The target is a helix-turn-helix type 11 domain-containing protein from Halobacteria.

Target sequence: MSDGPGRKPTVTDDDILDIFRSSSDPVLTTSEVASHFDITHRGVRDRLEKLEQEGILECKKVGARGMVWWYPGNTSTR

Starting nanobody, numbered sequentially: DVQLVESGGGLVQAGGSLRLSCAASGFTIRNAWMYWGRQAPGKGREWVSGILDDDGILAYASSVKGRFTISRDNAKNTLYLQMNNLKPEDTALYYCARVQYDEEEGDLERYWGQGTQVTVSS

Co-folded model of the target and the binder:
Amino acid sequence: MSDGPGRKPTVTDDDILDIFRSSSDPVLTTSEVASHFDITHRGVRDRLEKLEQEGILECKKVGARGMVWWYPGNTSTR
Amino acid sequence: DVQLVESGGGLVQAGGSLRLSCAASGFTIRNAWMYWGRQAPGKGREWVSGILDDDGILAYASSVKGRFTISRDNAKNTLYLQMNNLKPEDTALYYCARVQYDEEEGDLERYWGQGTQVTVSS
Repeated sequence: MSDGPGRKPTVTDDDILDIFRSSSDPVLTTSEVASHFDITHRGVRDRLEKLEQEGILECKKVGARGMVWWYPGNTSTR
Repeated sequence: DVQLVESGGGLVQAGGSLRLSCAASGFTIRNAWMYWGRQAPGKGREWVSGILDDDGILAYASSVKGRFTISRDNAKNTLYLQMNNLKPEDTALYYCARVQYDEEEGDLERYWGQGTQVTVSS
């Protein structure tokens, strides 16, 4: 109780990947992923970009400033 | 206005095949992100197969890979799902969906059809 309400849990890469594993949609925006966590939108985007650079996630730029993501390890591709 | 009309469902024996169609209007499917989803009674919605961009990147859920084939006919503006070797656990309402990035809202806009029922008997 004493160390509760002001602290946020550490968000792991597996926590992020679990959002994709449990999603009913094959693709998610940065904002949709971020809605599951109490970290900044920028912090989520940095984590997603890291996972993409590691080849774990893939992404595509949409519109002027948007980004969508998907998890190939959770799906079959061509 | 976006409309998606699914057809081709029905009652089929296990091991059988069906081809679902999704006639689209109000947009051109050539460049659209589209997928088939399904929902069995009492269960959550799950995606089944998708075309994820205008390059035709195809994805299949592991439960249907090798049995289902997604395709589109751009001249007819229609998305298809060929379902082979059907099993009783494939029984569900099948719907097609369109996903589009909404620049003004900064989020994905999702539109779903009404669905077509597929019932697989043993």

None of these binders was made or tested; all structures and outcomes are computed predictions.

Should I expect E105S/R110K to boost binding? Yes, a large boost is predicted, and both changes carry forward. In CDR3, S105 makes a backbone hydrogen bond to target S31, where glutamate had no steady partner. R110 formed salt bridges with target D25 and E32; lysine keeps only the first. Binder L58 also gains a backbone hydrogen bond with target S76. The new bonds may explain the gain, but neither change can be credited alone.

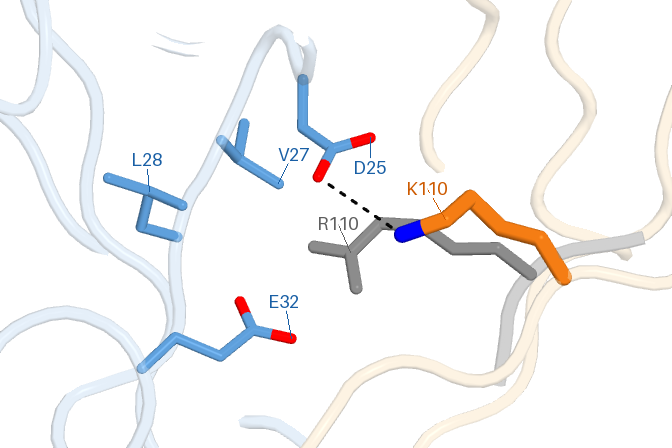
R110K beside target D25 and E32, with the old side chain gray, the new one orange and target residues blue. The close-ups each come from a single predicted structure, whose polar contacts are dashed; the description keeps to bonds found in a majority of the models.

How does I57L/K110R alter recognition of the target? Predicted recognition worsens sharply against the best design so far. In CDR2, L57 keeps target W70 but loses T75. Arginine regains the salt bridge to target E32, while the binder's bridge to target K60 and backbone bond to S76 disappear, perhaps outweighing it.

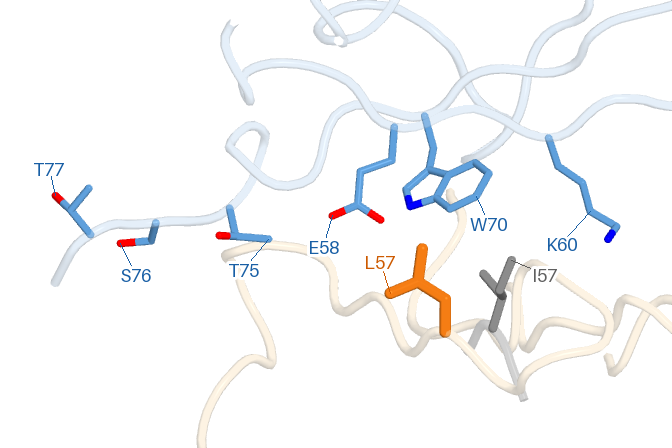
I57L near target W70 and T75.

What is the binding consequence of G56T/G106S? Much reduced binding is predicted. T56 packs against target W70, but S106 loses glycine's backbone hydrogen bond to target T29. The binder shifts and gives up its bond to target S76. Either glycine may permit a backbone shape that larger residues resist.

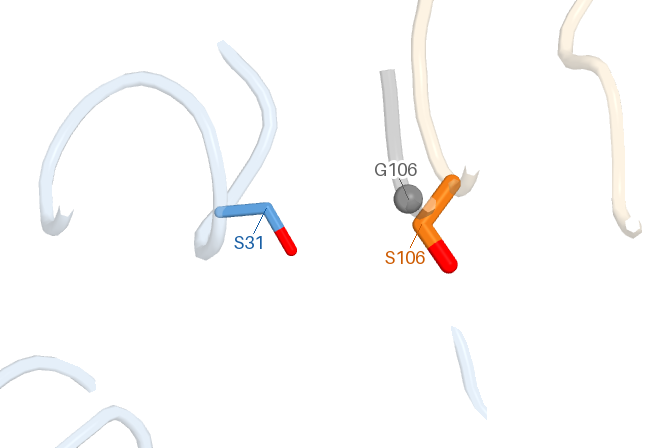
G106S near target S31.

Is L58I/K110R likely to strengthen binding? No, it is expected to weaken it greatly. Arginine again pairs with target D25 and E32, but I58 only grazes target S76, losing the backbone bond. Isoleucine branches close to the main chain, which may disturb that pairing.

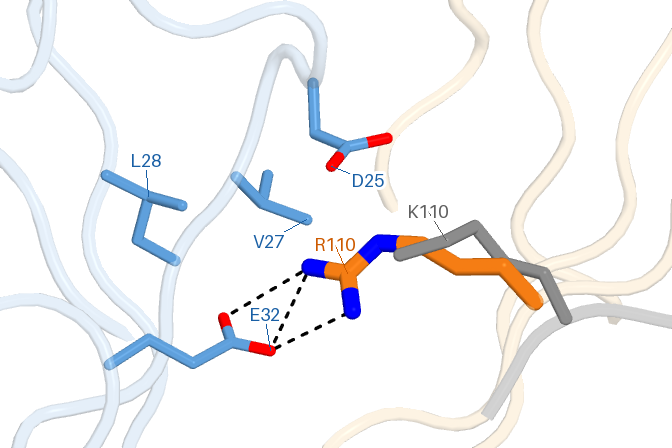
K110R near target D25 and E32.

Is binding worse or better with Y101T/S105G? Far worse, by prediction. Y101 lay against target T29, V62, G63 and G66, and S105 bonded to target S31. Threonine probably cannot cover the same surface as the ring, although the variant cannot be placed reliably enough to tell.

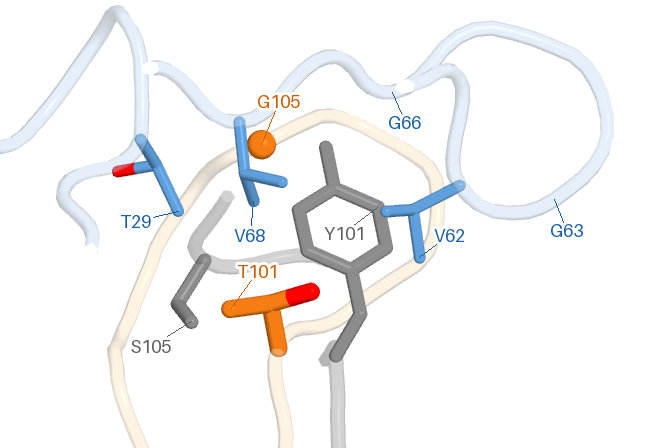
Y101T/S105G with target T29, V62, G63 and G66.

What happens to binding in the A59H/L108K variant? It is predicted to fall steeply. H59 packs against target P26 and W70, where alanine made little contact. K108 trades leucine's packing against target T29 and V68 for salt bridges to D25 and E32. Charge pairs may be poor compensation for that nonpolar fit.

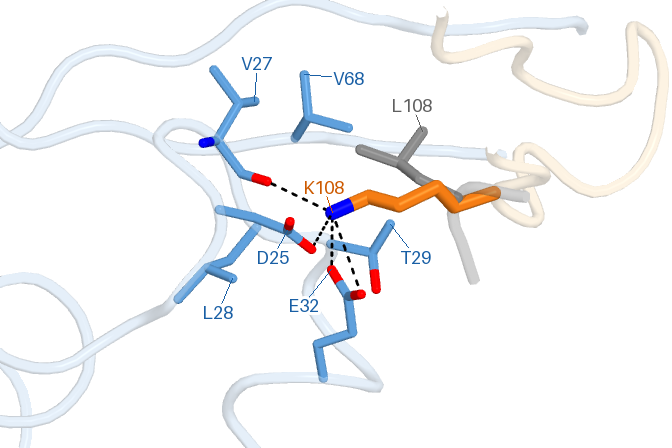
L108K among target D25, T29, E32 and V68.

Should I expect D53Q/S105F to boost binding? No, expect a large decline. Neutral Q53 loses the salt bridge to target K60, though binder D54 takes it over. F105 loses the bond to target S31 and finds no steady partner. Framework W47 also leaves target S24, D25 and N74, suggesting wider disruption.

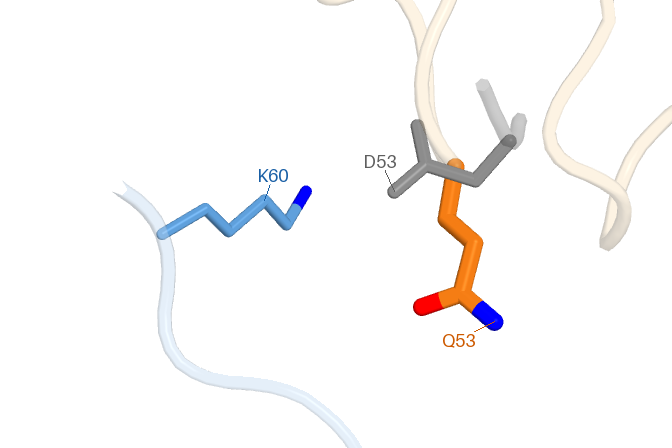
D53Q near target K60.

How does E103Y/L108I alter recognition? Modelled recognition becomes far worse. E103 rested against target G63 and A64, hydrogen bonding to the latter's backbone, while L108 fitted against target T29 and V68. A bulky ring or different branching might spoil these fits, but no dependable bound arrangement emerges to check.

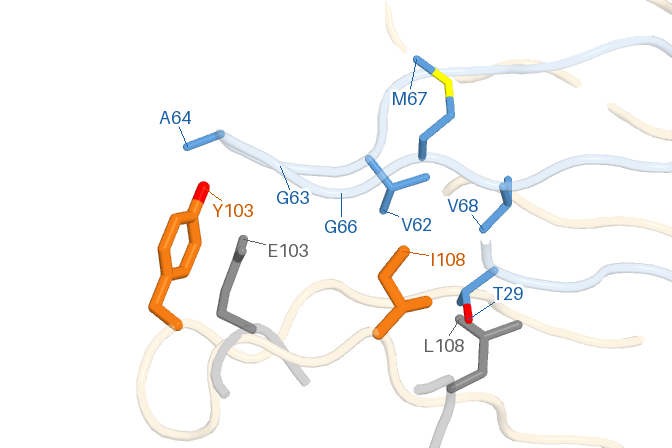
E103Y/L108I with target T29, G63, A64 and V68.

What does I57V/A59E mean for binding? A large predicted reduction. I57 packed against target W70 and T75, and A59 sat at the edge of target P26, N74 and T75. Valine shortens the nonpolar reach and glutamate adds a charge; either could hurt, but the variant's placement is too uncertain to say.

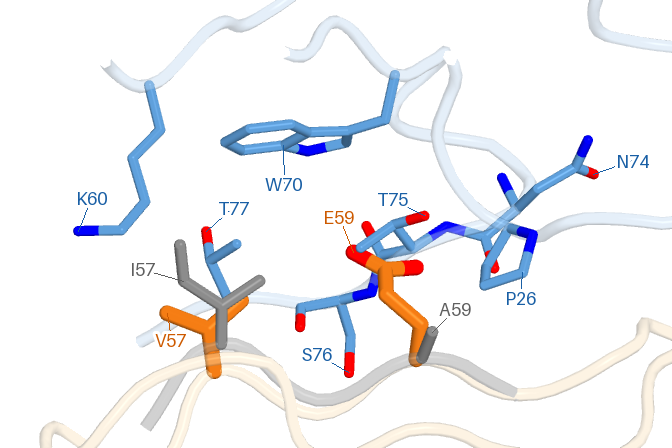
I57V/A59E laid onto the earlier design's pose, near target P26, W70 and T75.

Is I57W/A59N likely to strengthen binding? No, weaker binding is predicted. W57 spreads over target P26, V27 and W70, while N59 takes over the contact with target T75. Binder S105 loses its bond to target S31, but given the added packing, the contacts do not clearly explain the decline.

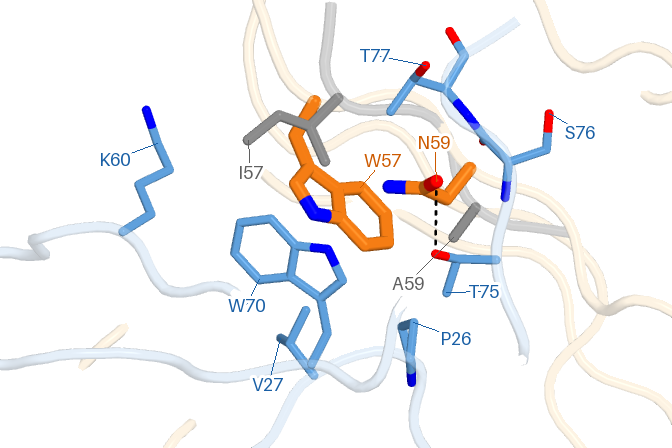
I57W/A59N with target P26, V27, W70 and T75.

Is binding worse or better with Y35F/Y101T? It is computed to be far worse, with no reliable placement. Y35, in CDR1, lay against target P26, and phenylalanine removes only its hydroxyl. Y101T again removes the ring covering target T29 and V62, making it the likelier cause, though it is never tried alone.

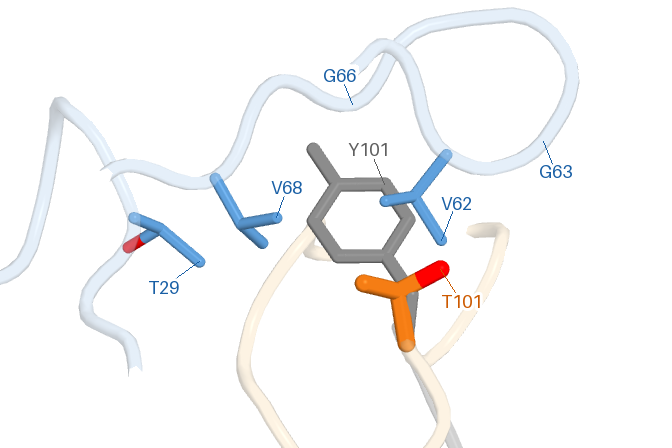
Y101T near target T29, V62, G63 and G66.

What happens to binding with L52Q/E103D? It is expected to drop a long way. Position 52 exchanges nonpolar contact with target V27 for a hydrogen bond to K60. D103, one carbon shorter than glutamate, apparently cannot reach the backbone of target A64. The binder shifts, and its W47 loses target S24, D25 and N74.

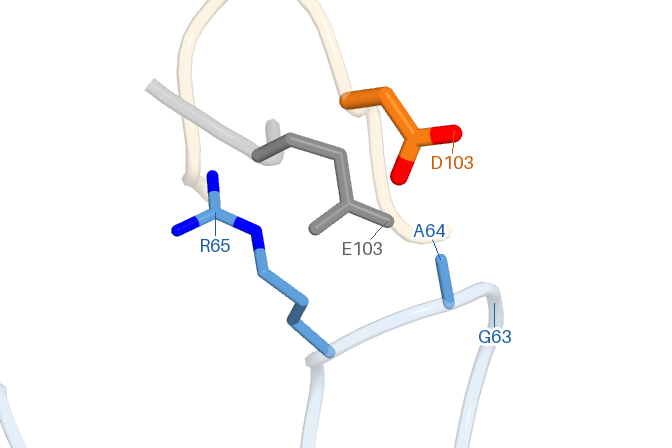
E103D near target G63, A64 and R65.

Should I expect G56Y/I57L to boost binding? Yes, a boost is predicted, and this becomes the best design so far. Where glycine only brushed target R78, Y56 forms a backbone-to-backbone hydrogen bond, plausibly extending CDR2's pairing along the target's terminal strand. L57 preserves isoleucine's packing against target W70 and T75, so leucine appears acceptable in this setting.

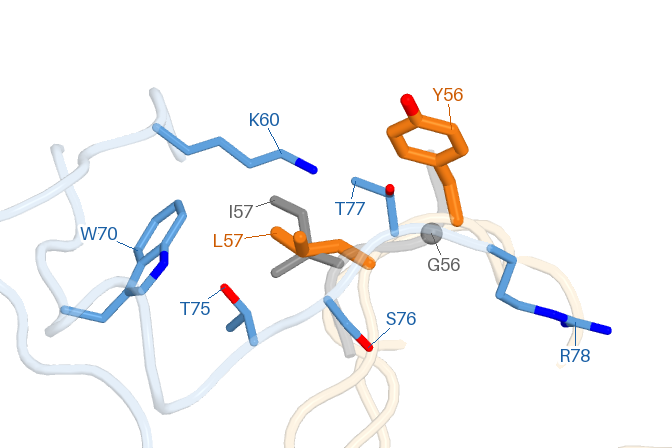
G56Y/I57L with target W70, T75 and R78.

How does D53G/D107Y alter recognition? Predicted recognition improves, and both changes are kept. D107 sat close to target E32, acid beside acid; tyrosine removes that likely repulsion and packs against target S31 and E32. G53 surrenders the salt bridge to target K60, but binder L52 gains a backbone hydrogen bond to that lysine. Either change could supply the benefit.

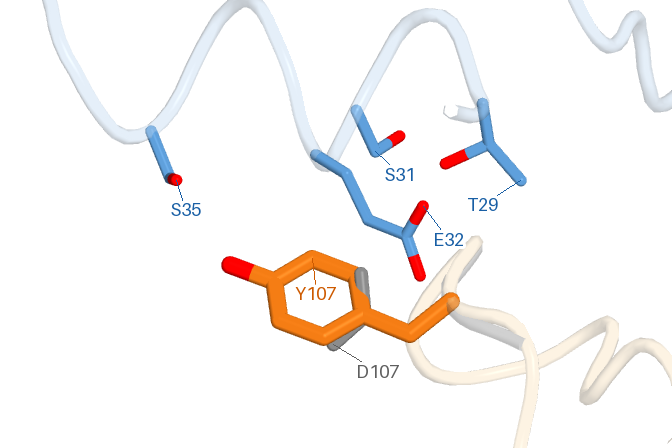
D107Y near target S31 and E32.

What is the binding consequence of Y35G/L57Q? Greatly reduced binding is expected. Glycine removes the ring that met target P26, and polar Q57 loses leucine's contacts with target W70 and T75. Binder Y56 also loses its bond to target R78, suggesting that side-chain packing supports the backbone pairing.

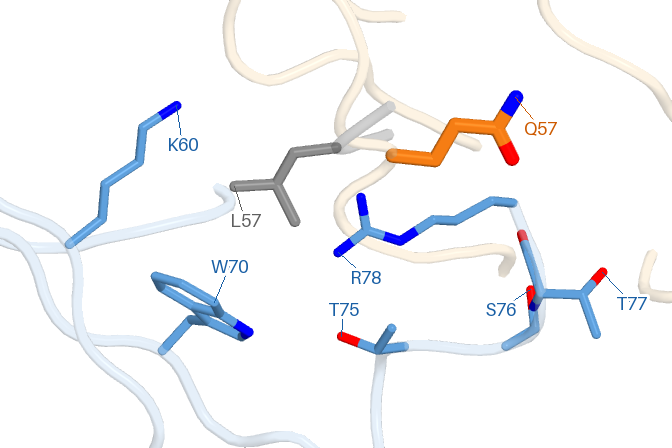
L57Q near target W70, T75 and R78.

Is E109D/K110R likely to strengthen binding? No, it is predicted to weaken it greatly. Neither acid at binder position 109 contacts the target steadily. Arginine adds a salt bridge to target E32, while binder L52 loses its backbone bond to target K60. These contacts do not readily explain so large a decline.

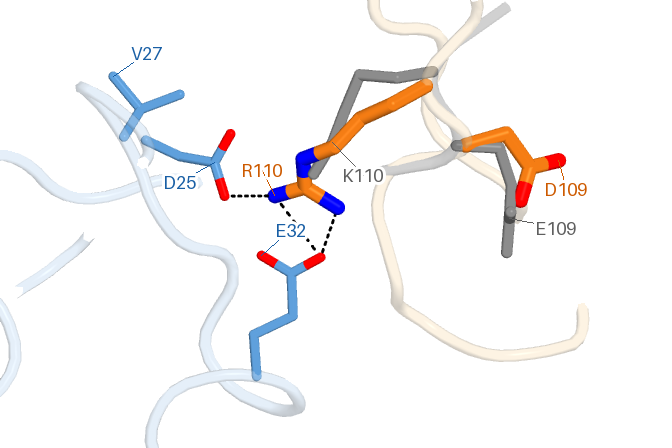
E109D/K110R with target D25, V27 and E32.

The best design overall carries D53G/G56Y/I57L/E105S/D107Y/R110K. It is predicted to be far better than the start, and its interface is modelled with confidence.

Final sequence: DVQLVESGGGLVQAGGSLRLSCAASGFTIRNAWMYWGRQAPGKGREWVSGILGDDYLLAYASSVKGRFTISRDNAKNTLYLQMNNLKPEDTALYYCARVQYDEESGYLEKYWGQGTQVTVSS

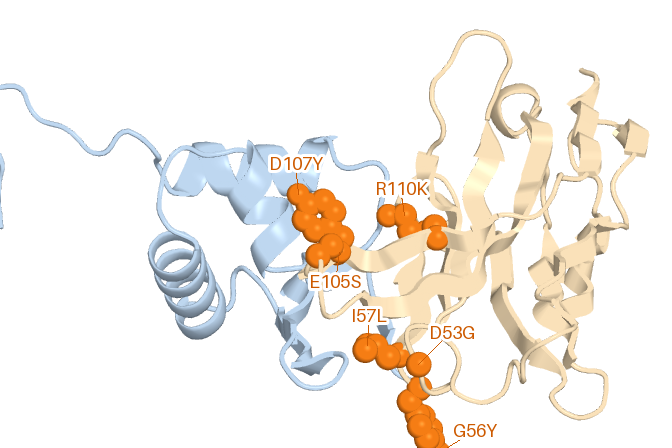
The whole final complex, with the target pale blue, the binder pale orange and side chains that differ from the start as orange spheres.

The predictions favor a binder that pairs its backbone with the target's terminal stretch: binder Y56, L58 and Y60 bond to target R78, S76 and N74, respectively. Around that pairing they favor aromatic and nonpolar side chains: W33 against target K60, V62 and V68, Y35 and W47 against target P26, and leucine or isoleucine at 57 against target W70 and T75.

In CDR3 they favor a ring at 101 over target V62, glutamate at 103 reaching target A64, glycine at 106, an uncharged tyrosine at 107 beside target E32, leucine at 108 against target T29 and V68, and lysine at 110 for target D25. They disfavor stripping away rings, putting polar residues at 57 or 108, restoring arginine at 110, and gaining side-chain contacts at the expense of backbone bonds. Because every round combines two changes, these preferences at individual positions remain inferences.